# Editing a minibinder against the phosphocarrier protein HPr

The starting design is a 68-residue minibinder that lays its first two helices against a mostly helical face of the phosphocarrier protein HPr.

Target sequence: MERTYVLTSETGLHARPATNFVKFIASLPVEVHLIHKNFTADAKSIMAIMSLGLAKGEVFRLRVADEHQAYLDKIEDYMRLNQLIE

Starting design: SEEAFRRWIRRLLASDKRILERAVEKAKTGGEAAQAMARKLESILRGLYIMLLGEPDAEVEELVRERS

Structure prediction before any mutation:
Amino acid sequence: MERTYVLTSETGLHARPATNFVKFIASLPVEVHLIHKNFTADAKSIMAIMSLGLAKGEVFRLRVADEHQAYLDKIEDYMRLNQLIE
Amino acid sequence: SEEAFRRWIRRLLASDKRILERAVEKAKTGGEAAQAMARKLESILRGLYIMLLGEPDAEVEELVRERS
Repeated sequence: MERTYVLTSETGLHARPATNFVKFIASLPVEVHLIHKNFTADAKSIMAIMSLGLAKGEVFRLRVADEHQAYLDKIEDYMRLNQLIE
Repeated sequence: SEEAFRRWIRRLLASDKRILERAVEKAKTGGEAAQAMARKLESILRGLYIMLLGEPDAEVEELVRERS
């Protein structure tokens, strides 16, 4: 199960927003992957997320197992609340 | 608390250290892409220790020296 998003954060996913994002995802009991172009990052690794260099306006995908769709909904709510996406 | 946050950050970055170790090892026998990936990860992780914890990490600095 994948969903596609556009990063709308003015500062992108630099160290502080990325740290908070990873902290939230690490609290979830499921694997989460962030995909940008042909690169896949473990969303529970701040180094991996930062290595993608996501900036405002860039497209990314989040992937979870099909049975874990509810966790993806929670991640979406987090991202909207924290102005990472619209 | 500040202490709890720093402890959590150290745990998070320790996991990334293992990833860096593997990337450095692969770069020893890998091509330019593997070497570029190792350099990129070294730069990011060194910066994270300084930015989030206020000081470099001795093990990370040693990994950088071993690759160069």

On the binder's first helix, W8 touches target K23, L12 touches target V22 and I46, and D16 hydrogen-bonds to target S45 and the backbone of M47. Binder I19 joins L41, I44, L45 and L48 of the second helix around target M47, while binder K40 and M51 reach target S51 and A15, respectively.

All structures and outcomes here are computed, not measured, and real binding may differ. Each step edits the template, meaning the best design so far.

1. Is binding enhanced by L to V at position 13, a first-helix site with no steady target contact? No, it is predicted to diminish, and the template stays. The variant cannot be placed reliably on HPr, so contacts offer no explanation. Valine branches close to the backbone and favors helices less than leucine does, which may matter here.

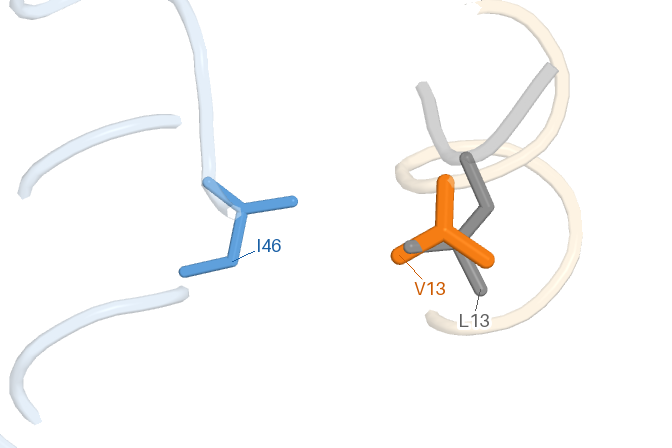
L to V at position 13 is shown near target I46, with the old side chain gray, the new one orange and the target blue. In every panel, a dashed line is a polar contact in that particular model; the text follows the consensus of the predictions, so the two can differ.

2. Binder I44 touches target M47, M50 and S51, and binder L48 touches target I46, M47 and M50. Is I to S at position 44, with L to M at position 48, positive, negative or null for predicted affinity? Negative, most likely, so neither edit is kept. No dependable binding arrangement emerges. Small, polar serine probably covers the target methionines poorly, though either edit could be responsible.

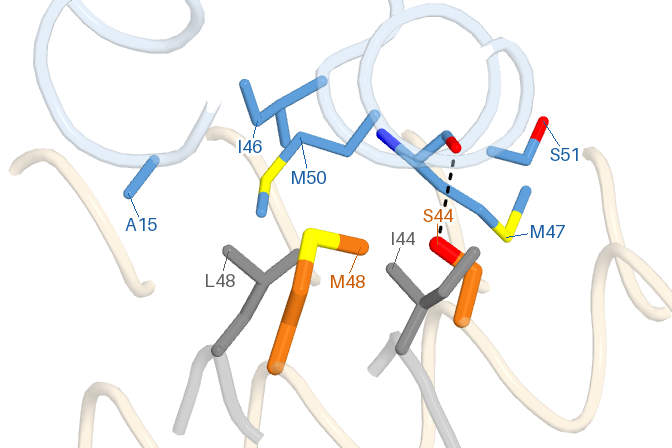
I to S at position 44 and L to M at position 48 appear with target A15, I46, M47, M50 and S51.

3. How should D to L at position 16, with I to V at position 19, rank against the template? Both original residues touch target M47, and D16 also hydrogen-bonds to its backbone and to target S45. The pair ranks below the template in predicted binding, with its placement uncertain. Leucine's side chain cannot make those bonds and valine has less reach, so both may contribute.

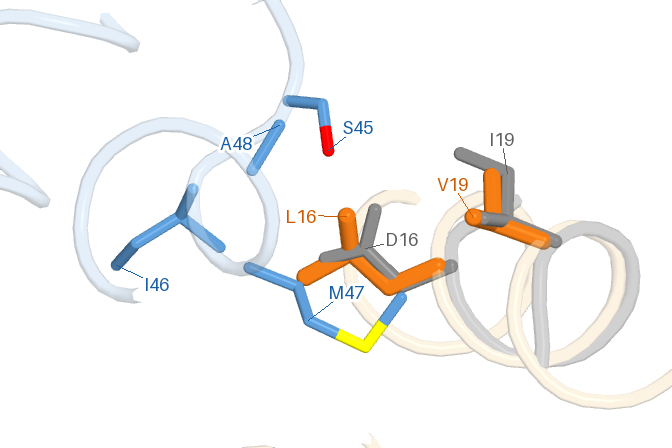
D to L at position 16 and I to V at position 19 are overlaid on the template's pose beside target S45, I46, M47 and A48.

4. Suppose the budget covers only variants that improve binding. Does S to Y at position 43, a second-helix site without a lasting target contact, qualify? It doesn't; expected binding goes down, and the binder has no clear position on HPr. The bulky ring may be hard to accommodate, but no contact accounts for the loss.

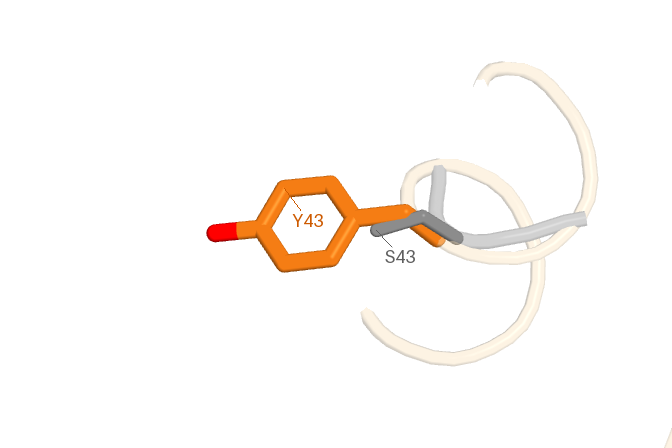
S to Y at position 43 is shown with no target residue close enough to draw.

5. Binder L12 rests against target V22 and I46, and binder L48 against target I46, M47 and M50. What do L to Y at position 12 and L to V at position 48 do together? They impair modelled binding and leave the new contacts unresolved. Tyrosine may crowd one site while valine underfills the other, but the effects cannot be separated.

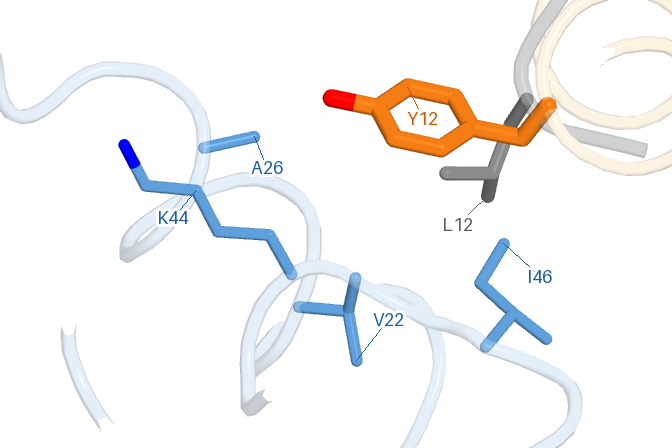
L to Y at position 12 appears with target V22, A26, K44 and I46.

6. Would I to L at position 44, where isoleucine meets target M47, M50 and S51, be an upgrade? No, it is a predicted downgrade, without a trustworthy fit to the target. The two side chains share their size and hydrophobic character, which suggests that isoleucine's particular shape matters here.

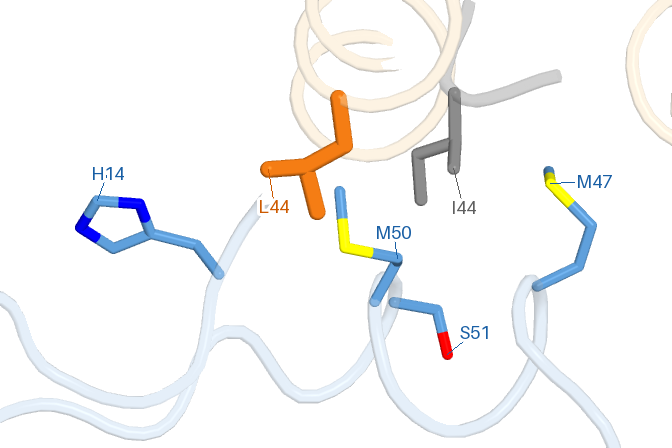
I to L at position 44 is shown among target H14, M47, M50 and S51.

7. Is binding enhanced by A to V at position 34 with S to Y at position 43, two second-helix sites that make no consistent contact with HPr? No, computed binding is diminished, and the placement is unreliable. The tyrosine is unfavorable alone in step 4 and could explain this result, leaving valine's effect unknown.

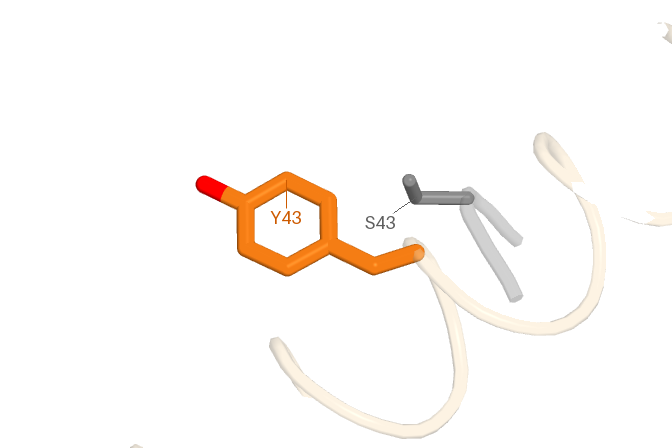
S to Y at position 43 is overlaid on the template's pose, with no target residue near enough to draw.

8. Binder L48 lies against target I46, M47 and M50, while binder L52 only grazes target T19. Is L to V at position 48, with L to M at position 52, positive, negative or null for predicted affinity? Negative, most likely, and no convincing complex forms in the prediction. As in step 5, valine may be too short for this hydrophobic patch, but neither step tests it alone.

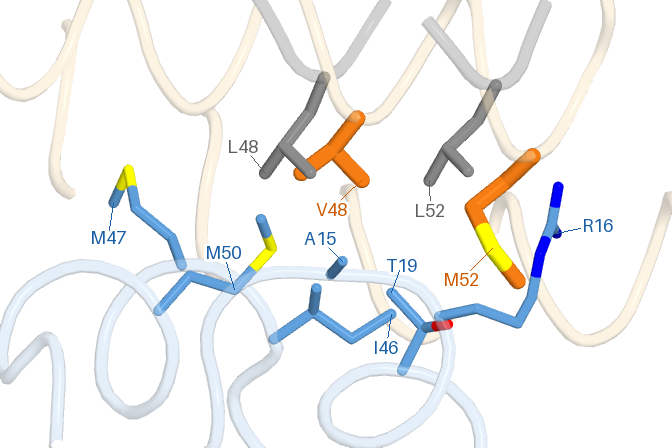
L to V at position 48 and L to M at position 52 appear with target A15, R16, T19, I46, M47 and M50.

9. Where should L to M at position 45, whose leucine touches target M47, rank in binding? About level with the template, by prediction, so the edit is not kept. Methionine preserves that contact, probably serving as a similar hydrophobic partner. Elsewhere, binder F5 gains target T19 and binder D16 bonds to the backbone of target I46, while binder L48 loses target M47.

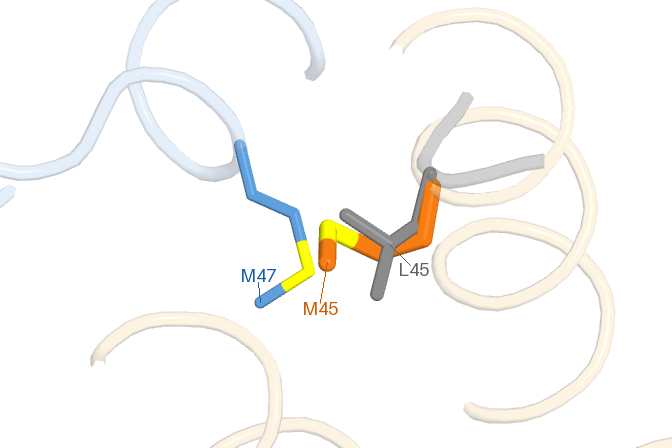
L to M at position 45 is shown beside target M47.

10. Binder D16 touches target M47 and hydrogen-bonds to its backbone and to target S45. Does D to M at position 16 qualify as an improvement? It doesn't; predicted binding goes down, and the binder's position becomes uncertain. Methionine cannot replace the carboxylate's hydrogen bonds, a likely cause that also fits the leucine in step 3.

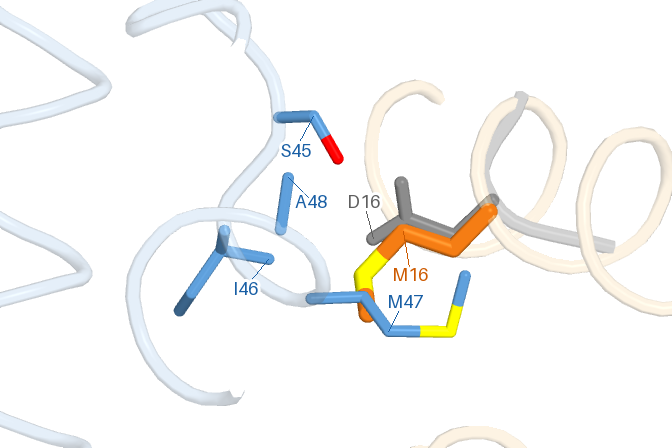
D to M at position 16 is overlaid on the template's pose near target S45, I46, M47 and A48.

11. What does L to A at position 12 do to binding, given that the leucine contacts target V22 and I46? It greatly enhances predicted binding, and this variant becomes the template. Alanine only brushes target I46, but binder F5 now meets target T19 and K23, and binder W8 gains target V22. A smaller side chain probably lets the first helix settle its aromatic rings against HPr, consistent with the possible crowding by tyrosine in step 5.

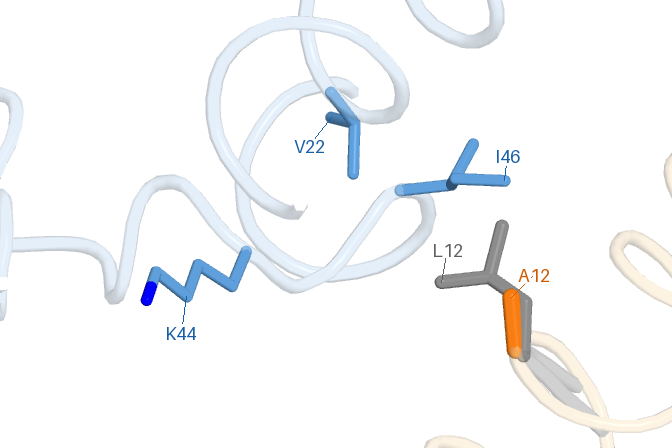
L to A at position 12 appears with target V22, K44 and I46.

12. Binder W8 now touches target V22, K23 and I46, and binder L48 touches target A15, I46, M47 and M50. Would W to E at position 8, with L to I at position 48, be an upgrade? No, it is a large predicted downgrade, with no credible docking arrangement. Losing the broad ring may uncover hydrophobic surface, and isoleucine's branching may fit poorly. Neither edit is kept.

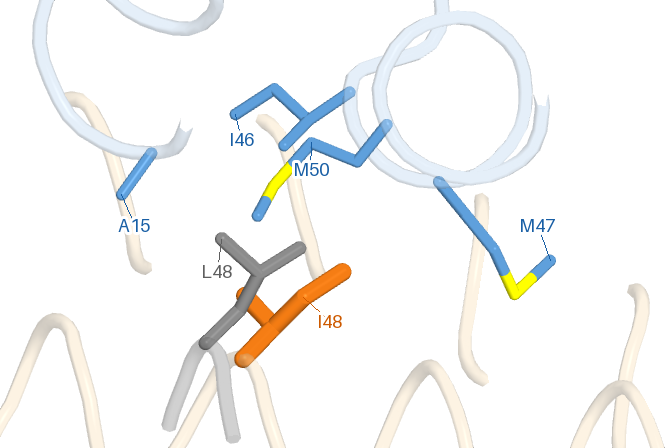
L to I at position 48 is shown among target A15, I46, M47 and M50.

13. Is binding enhanced by M to V at position 51, where methionine leans on target A15? Yes, it is predicted to be, and the edit joins A12 in the template. Valine touches the same target residue, so the contacts do not explain the gain. A compact side chain may cover the small alanine with less flexibility to lose on binding.

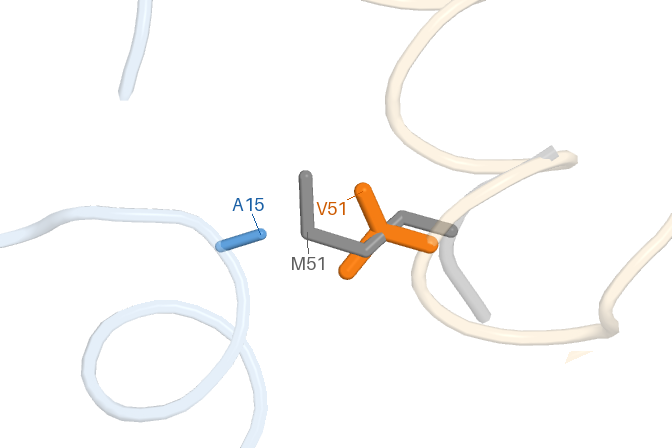
M to V at position 51 is shown beside target A15.

14. Binder F5 contacts target T19 and K23, while binder R18 has no regular partner on HPr. Is F to E at position 5, with R to P at position 18, positive, negative or null for predicted affinity? Null, most likely, so the template stands. E5 forms a salt bridge with target K23, P18 makes no steady contact, and binder W8 loses target I46. The charge pair may offset lost packing or proline's strain on the helix.

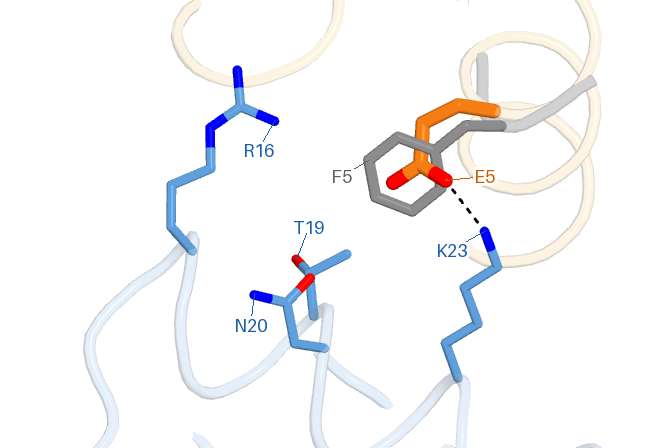
F to E at position 5 appears with target R16, T19, N20 and K23.

15. Binder L41 touches target M47, and binder L52 touches target R16 and T19. How should L to M at position 41, with L to F at position 52, rank? Below the template in computed binding. M41 keeps its contact, and F52 shifts to target A15 and R16. Binder W8 and M37 gain target T19 and F39, respectively, but binder F5 loses target K23 and binder L48 loses target A15 and M47. The new side chains may shift the binder at the expense of its central packing.

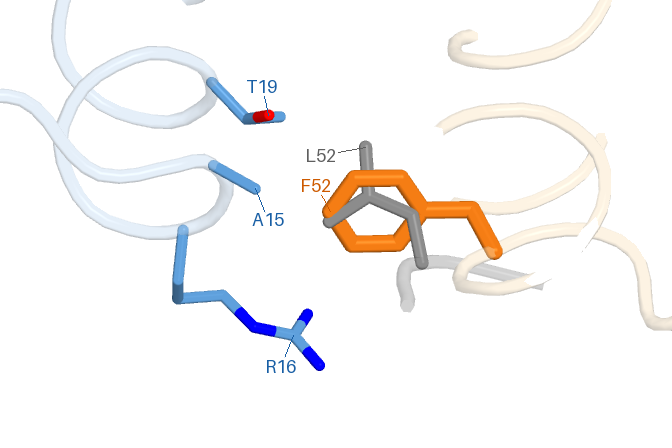
L to F at position 52 is shown with target A15, R16 and T19.

16. Binder F5 lies against target T19 and K23, and binder I19 against target M47. On a budget for improvements only, does F to E at position 5 with I to R at position 19 qualify? It qualifies; predicted binding goes up, and both edits enter the template. R19 keeps target M47 and adds a salt bridge to target D42 and a hydrogen bond to target S45, while E5 only skims target R16 and K23. Binder D16 gains a bond to the backbone of target I46, a residue binder W8 no longer touches. Arginine's polar contacts are a plausible cause, though it is never tested alone.

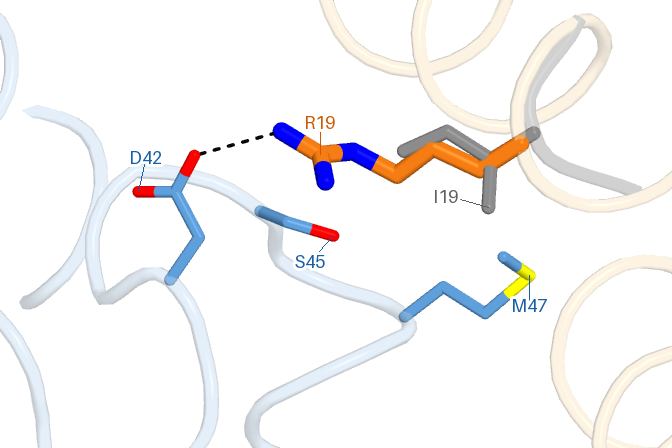
I to R at position 19 appears with target D42, S45 and M47.

17. What does L to F at position 48 do, where leucine sits among target A15, I46, M47 and M50? It severely impairs expected binding and is dropped. The new contacts cannot be assigned with confidence. The rigid ring is probably too large for this site, where hydrophobic character alone seems insufficient.

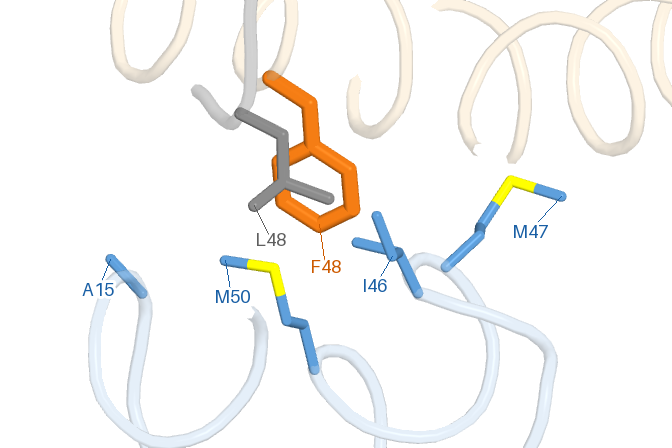
L to F at position 48 is shown among target A15, I46, M47 and M50.

18. Suppose L to I at position 20 is swapped in, where the template's first-helix leucine touches target M47. Is that an upgrade? No, it is a steep downgrade in the prediction, leaving no well-defined complex. Moving the branch nearer the backbone may disturb the helix or its fit around the methionine.

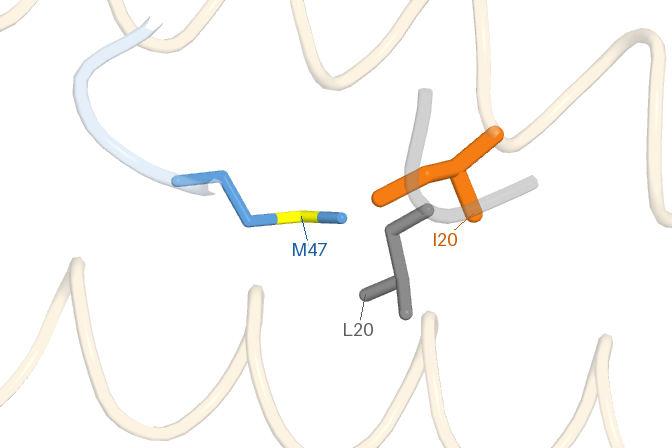
L to I at position 20 is shown beside target M47.

19. Binder D16 hydrogen-bonds to target S45 and the backbone of I46 and M47, while binder R19 engages target D42, S45 and M47. Is binding enhanced by D to E at position 16 with R to M at position 19? No, modelled binding is diminished, and the template stays. E16 keeps the hydrogen bonds, but M19 touches only target M47, which binder L20 and L48 both lose. The missing salt bridge and hydrogen bond at position 19 may be the cost, or the longer glutamate may displace the neighboring packing.

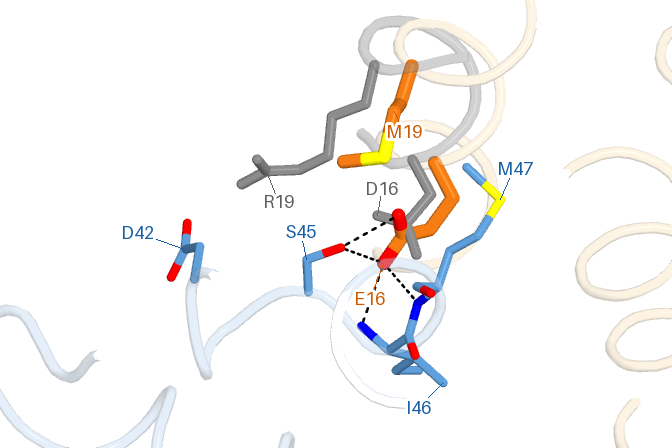
D to E at position 16 and R to M at position 19 appear with target D42, S45, I46 and M47.

The best design overall is the template from step 16, predicted to bind far better than the start. It carries F to E at position 5, L to A at position 12, I to R at position 19 and M to V at position 51.

Final design: SEEAERRWIRRALASDKRRLERAVEKAKTGGEAAQAMARKLESILRGLYIVLLGEPDAEVEELVRERS

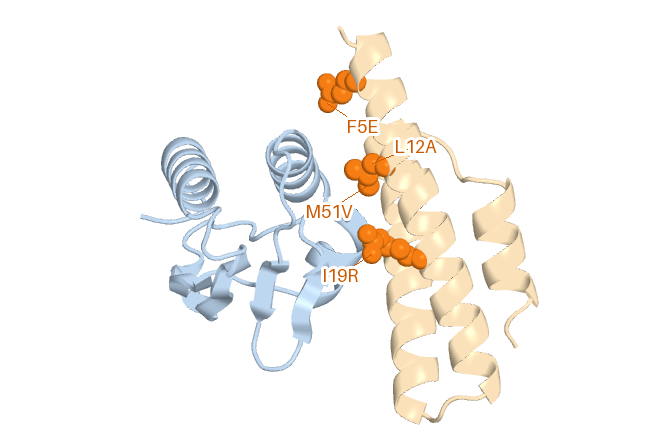
The final complex shows the target in pale blue and the binder in pale orange, with side chains that differ from the start as orange spheres.

The predictions favor a binder that surrounds target M47 and covers nearby I46 and M50 with closely fitted aliphatic side chains: L20, L41, I44, L45 and L48. Position 45 tolerates methionine, but even exchanging leucine and isoleucine is unfavorable at 20 and 44. Beside this patch they favor polar partners, with binder D16 bonding to target S45 and the adjoining backbone, and binder R19 reaching target D42. Binder K40, which is never varied, bonds to the backbone of target S51.

Toward the edge, the predictions favor small A12, with binder W8 lying against target V22 and K23, and compact V51 on target A15, with binder L52 on target R16 and T19. They argue against phenylalanine at binder position 48, a hydrophobic residue at 16, tyrosine at 43 and valine at 13. Paired edits also suggest, less firmly, leaving W8 and L52 in place and keeping bulk away from position 12.